The target is a DUF1858 domain-containing protein.

Target sequence: MKEVDLKKSVHDLTETYPELIGILKELGFLGVANGVMRNTVGRVTTIPQGAQKMGKDLGEVIKILEASGFQIKP

Starting nanobody sequence: QVQLVESGGGLVQAGGSLRLSCAASGSTSGIEAMGWYRQAPGKQRELVAAISDLGNTYYADSVKGRFTISRGNAKNTVYLQMNSLSVEDTAVYYCAAVLVIFDPSGRTQTENFYWGQGTQVTVSS

All structures and changes in binding described here come from computation, not from measurement.

Consider D53W in the binder's CDR2 together with F113Q in its CDR3 (residues are numbered sequentially). Relative to the starting design, which serves as the template, predicted affinity is lowered. In the template, Asp53 forms a salt bridge with target Lys53, and Phe113 rests against target Val36 and Thr40. The variant cannot be placed reliably on the target. Losing the charge, losing the ring or adding a bulky tryptophan could each be responsible, and neither mutation is kept.

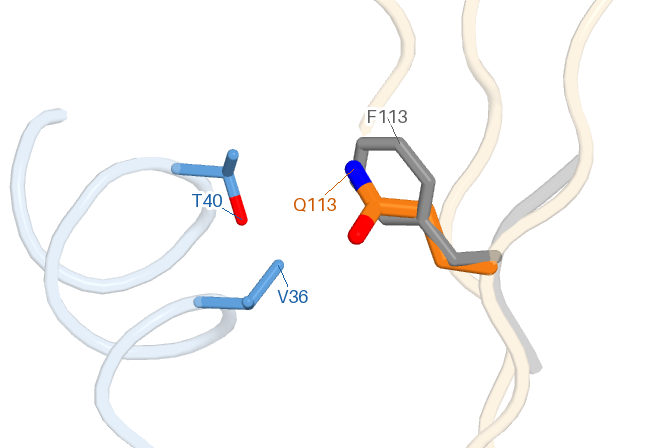
F113Q beside target Val36 and Thr40, with the old side chain in gray, the new one in orange and target residues in blue. In every panel, a dashed line is a polar contact in that particular model; the text goes by what most predictions agree on, which may be fewer bonds.

Modelling Y58N in CDR2 suggests much poorer binding, so the template stands. Binder Tyr58 lies against target Arg43, whereas the asparagine variant has no dependable binding geometry. An aromatic ring offers a broad surface to the long side chain and flat, charged end of arginine, and a short amide probably cannot replace it.

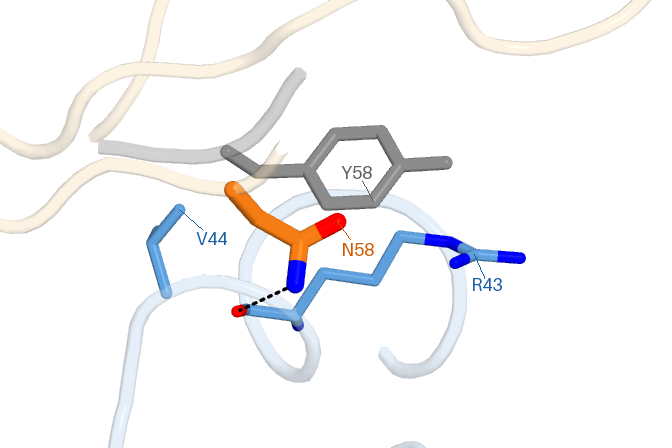
Y58N with target Arg43 and Val44.

The A50R variant's computed affinity, compared with that of the template, is far lower. Ala50 in CDR2 only grazes target Val44, and with arginine there no convincing complex emerges. The likely explanation is that a long, charged side chain does not fit where a methyl group sat. Alanine is retained.

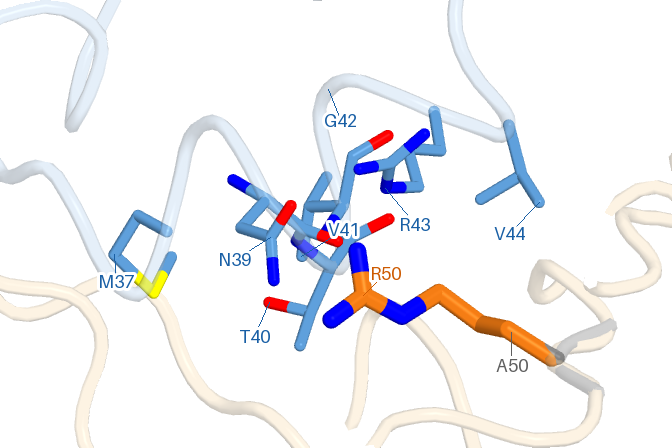
A50R, with the variant laid onto the template's pose, near target Met37 and the stretch from Asn39 to Val44.

Relative to the template, L54F in CDR2 with F113L in CDR3 is predicted to make a better binder, and this variant becomes the template. Leu54 lay against target Gln49 and Lys53; Phe54 lies against Gln49 and Gln52, while Leu113 gives up the contacts with target Val36 and Thr40. Elsewhere, binder Ser52 gains a hydrogen bond to the backbone of target Val44, binder Val100 meets target Leu30, and binder Asp53 loses its salt bridge. A flat ring may suit the glutamines on this target helix, but this comparison alone cannot divide the credit between the mutations.

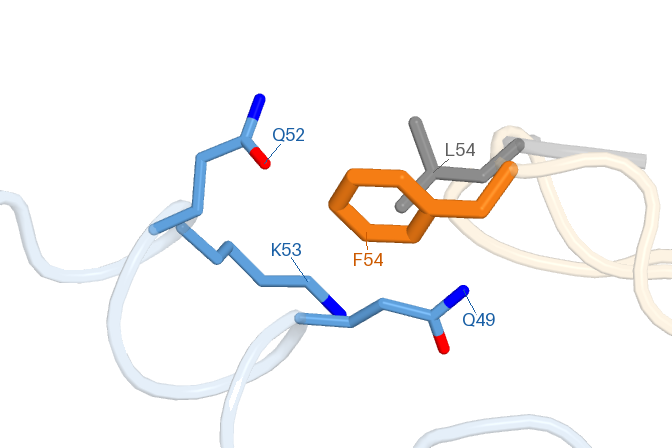
L54F with target Gln49, Gln52 and Lys53.

Carrying F54I, the nanobody is expected to bind more weakly than the template. Ile54 still touches target Gln49 but no longer reaches Gln52, and binder Ser52 loses its bond to the target backbone. Binder Asp53 regains its salt bridge and binder Tyr58 adds a hydrogen bond to target Arg43, evidently without making up the difference. The smaller, branched side chain probably covers the helix less well, and Phe54 stays.

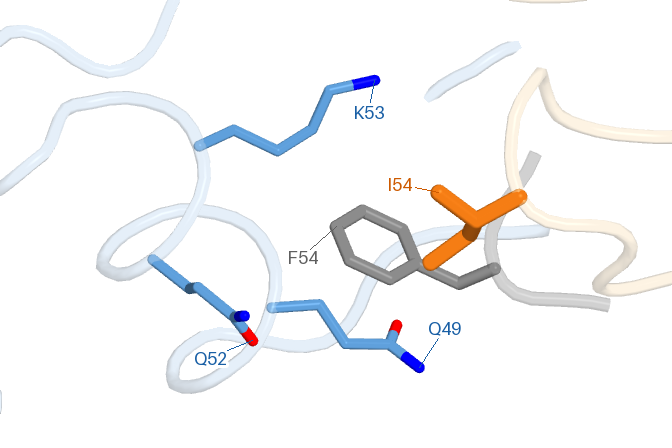
F54I with target Gln49, Gln52 and Lys53.

Consider N56D in CDR2. Predicted affinity falls below that of the template, which is kept. Binder Asn56 sits against target Val44 and hydrogen-bonds both to its backbone and to target Gln49; Asp56 keeps only the bond to Gln49. Aspartate is about the size of asparagine but lacks its amide hydrogen-bond donor, which may be what the target backbone needs. A new hydrogen bond from binder Tyr58 to target Arg43 does not compensate.

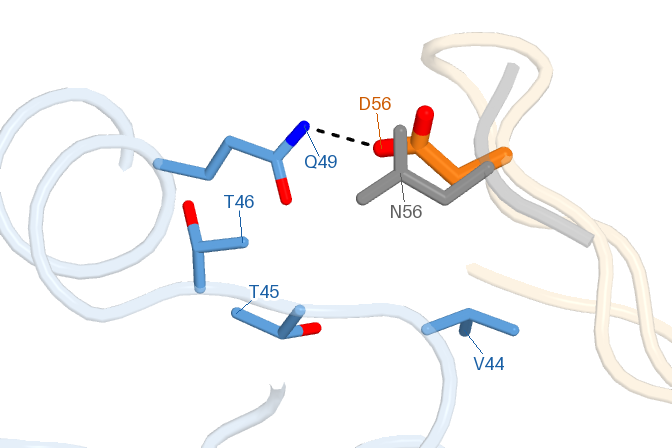
N56D with target Val44, Thr45, Thr46 and Gln49.

Modelling N56S together with T110L in CDR3 suggests poorer binding, and both are discarded. Ser56 preserves the packing with target Val44 and the bond to target Gln49, but neither it nor binder Ser52 bonds to the Val44 backbone. The salt bridge of binder Asp53 returns. Binder position 110 makes no lasting contact as either residue, so the short reach of serine is the likelier cause, although an effect of T110L cannot be excluded.

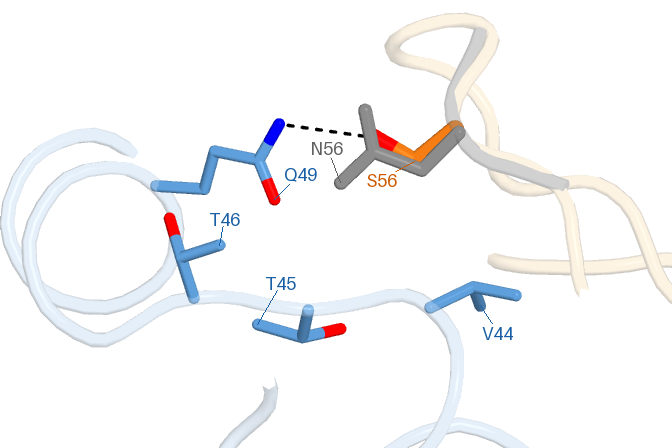
N56S with target Val44, Thr45, Thr46 and Gln49.

The T108M variant's predicted affinity is about the same as the template's. Thr108 in CDR3 has no persistent partner on the target, whereas methionine reaches target Leu30, and binder Asp53 again pairs with target Lys53. The added hydrophobic contact may be too modest to repay the cost of ordering a flexible side chain. The mutation is not carried forward.

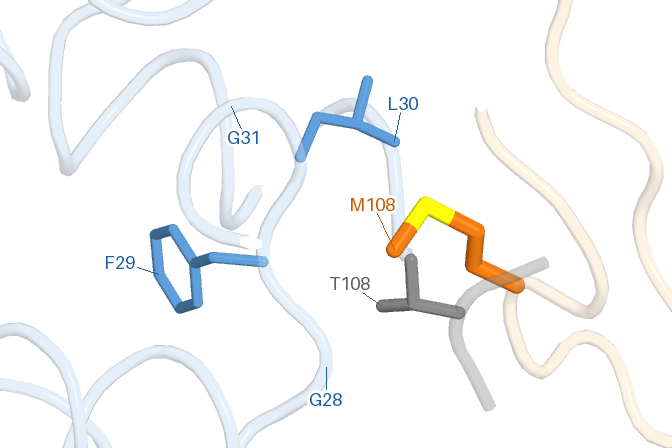
T108M with target Gly28, Phe29, Leu30 and Gly31.

Relative to the template, Y58D makes a far poorer binder in the prediction, and it is dropped. The ring that lay against target Arg43 is gone, and the variant finds no well-defined position on the target. A negative charge near arginine might seem attractive, but aspartate fares like asparagine, suggesting that this site depends on the size and surface of tyrosine.

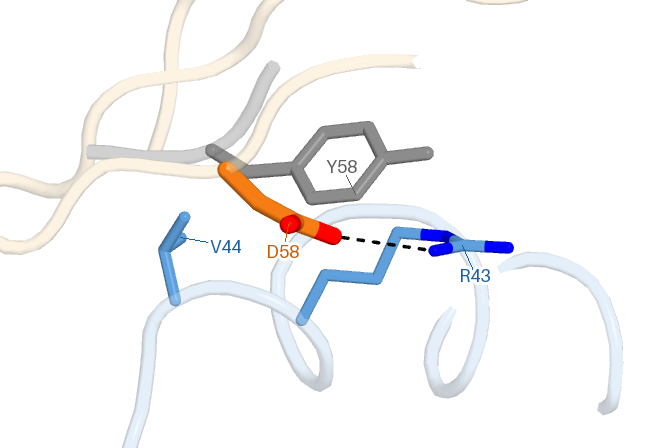
Y58D with target Arg43 and Val44.

With E32A in CDR1, the nanobody is predicted to be a weaker binder than the template. Glu32 touches target Val41 and forms a salt bridge with target Lys53, while alanine merely brushes the lysine. Binder Val100 also leaves target Leu30, although binder Asp53 takes up Lys53 and binder Phe102 meets target Met54. Glutamate appears to supply a useful combination of reach and charge, and it is retained.

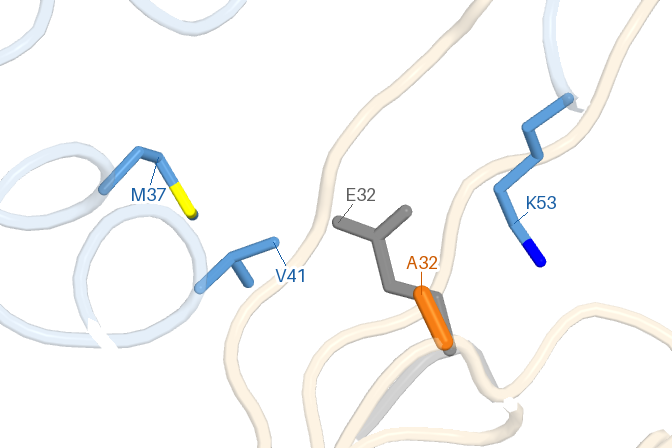
E32A with target Met37, Val41 and Lys53.

Consider the reversion F54L. Computed affinity is lowered, so the template stands. Leu54 contacts target Gln49 and Lys53 in place of Gln49 and Gln52. On the binder, Asp53 recovers its salt bridge, but Glu32 loses its own, Ser52 loses its bond to the target backbone, and Val100 parts from target Leu30. Because binder Leu113 remains, this variant isolates position 54 and supports crediting phenylalanine in the earlier gain, perhaps because the ring helps seat the neighbouring loops.

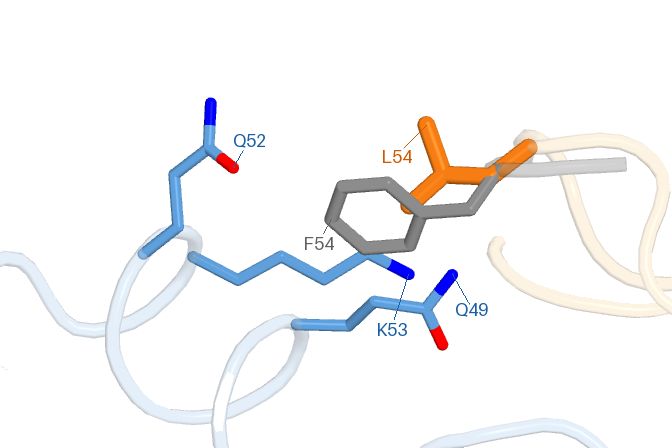
F54L with target Gln49, Gln52 and Lys53.

Modelling E111Q in CDR3 suggests better binding, and this variant becomes the template. Glu111 made only glancing contact with target Met37. Gln111 nestles against target Leu30 and Met37 and hydrogen-bonds to the backbone of target Gly31, while binder Asp53 regains its salt bridge. A neutral amide is probably easier than a carboxylate to bury beside these hydrophobic residues, and it can also donate a hydrogen bond.

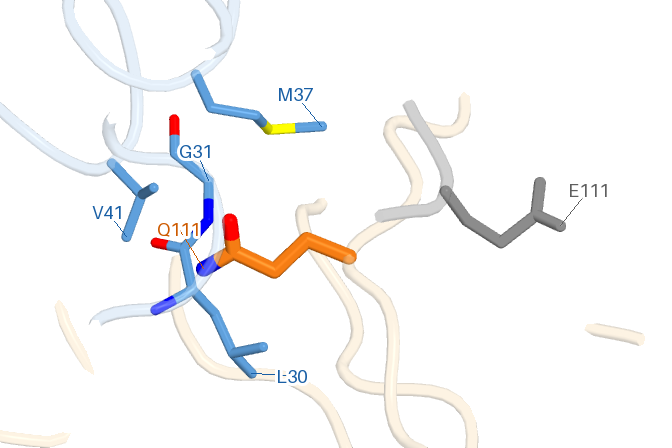
E111Q with target Leu30, Gly31, Met37 and Val41.

For the variant combining F54Y and Y58K, predicted affinity is far lower than the template's, and neither mutation is kept. In the template, Phe54 covers target Gln49, Gln52 and Lys53, and Tyr58 meets target Arg43; the variant yields no trustworthy complex to compare. Y58K is the natural suspect, since it removes the ring and puts a positive charge near arginine, but the effect of F54Y alone is unknown.

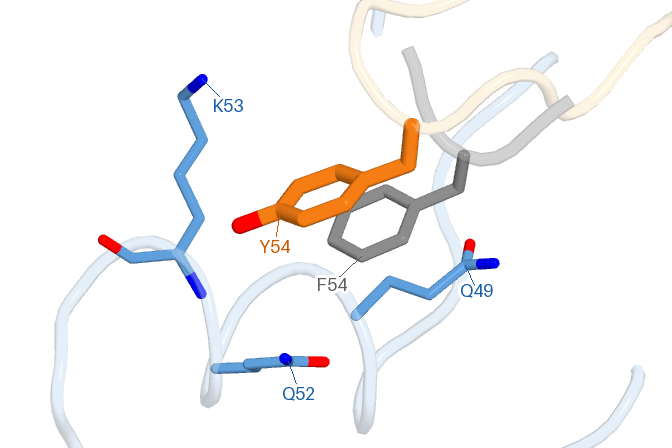
F54Y with target Gln49, Gln52 and Lys53.

Relative to the template, F54E is computed to make a poorer binder. Glu54 hydrogen-bonds to target Gln49 and lies against Gln49 and Lys53, but contact with Gln52 disappears, as does the bond from binder Ser52 to the target backbone. Isoleucine and leucine lost that bond too, which suggests that the ring supports interactions beyond its own. Phe54 stays.

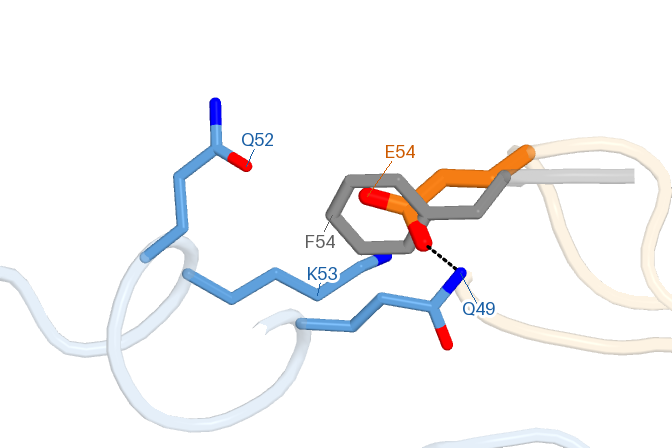
F54E with target Gln49, Gln52 and Lys53.

Carrying N112K in CDR3, the nanobody is expected to bind more strongly than the template, and it becomes the new template. Asparagine and lysine alike only skim target Met37, so the contacts do not explain the improvement.

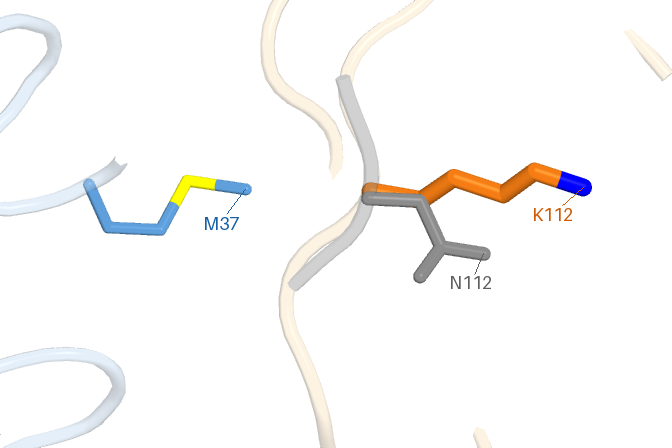
N112K with target Met37.

Consider T108P. Predicted affinity is neither appreciably raised nor lowered, and the template is kept. Where threonine had no stable contact, Pro108 lightly touches target Leu30 and Lys53, while binder Gln109 loses its packing with Leu30. Together with the methionine result, this suggests a tolerant position that contributes little.

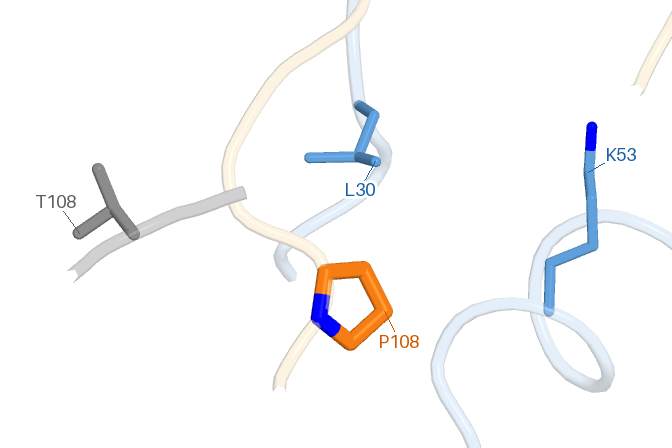
T108P, with the old binder laid onto the new pose, near target Leu30 and Lys53.

Modelling D53E suggests essentially unchanged binding, so Asp53 stays. The longer Glu53 keeps the salt bridge with target Lys53 and also packs against it, but binder Phe54 loses contact with target Gln52 and Lys53. The gain and the losses may roughly cancel.

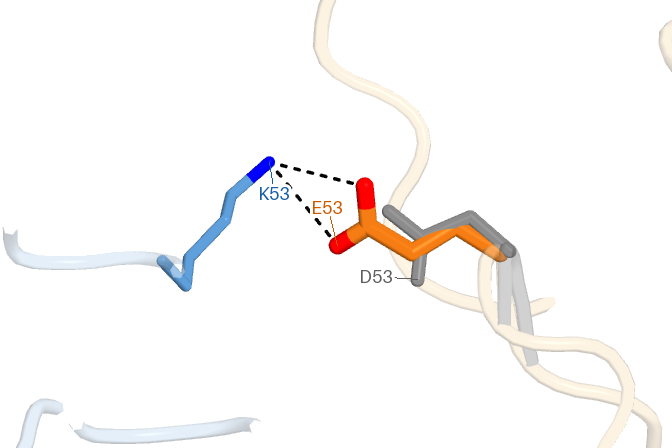
D53E with target Lys53.

The best design overall carries L54F, E111Q, N112K and F113L. It is predicted to bind far better than the starting nanobody, and its interface is modelled with moderate confidence.

Final sequence: QVQLVESGGGLVQAGGSLRLSCAASGSTSGIEAMGWYRQAPGKQRELVAAISDFGNTYYADSVKGRFTISRGNAKNTVYLQMNSLSVEDTAVYYCAAVLVIFDPSGRTQTQKLYWGQGTQVTVSS

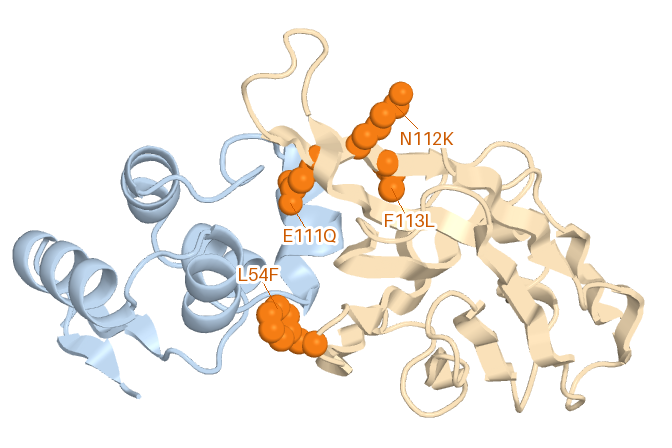
The whole final complex, with the target in pale blue, the binder in pale orange and the side chains that differ from the start as orange spheres.

Against this target, the predictions favor a CDR2 that combines aromatic packing with hydrogen bonds to the target backbone. Binder position 54 does best with phenylalanine, lying along target Gln49, Gln52 and Lys53, and position 58 with tyrosine, against target Arg43. Binder Ser52 and Asn56 hold the backbone of target Val44. Target Lys53 is met by binder Glu32 and by an acidic residue at binder position 53, where aspartate and glutamate serve about equally. The salt bridge from position 53 also appears in several poorer variants, so it is no guide to improvement by itself.

In CDR3, the predictions favor uncharged side chains against the hydrophobic surface of target Leu30, Met37 and Val41. Binder Val98, Val100, Gln109 and Gln111 cover it, helped by Ala33 of CDR1, and glutamine is preferred to glutamate at 111. Lysine is favored at binder position 112 for reasons the contacts do not reveal, while extra contacts from position 108 bring no clear benefit.

The changes most strongly disfavored in the binder are replacing Tyr58 with a small polar or acidic residue and putting arginine in place of Ala50. The predictions also argue against aliphatic or acidic residues at 54, aspartate and possibly serine at 56, and trimming Glu32 to alanine.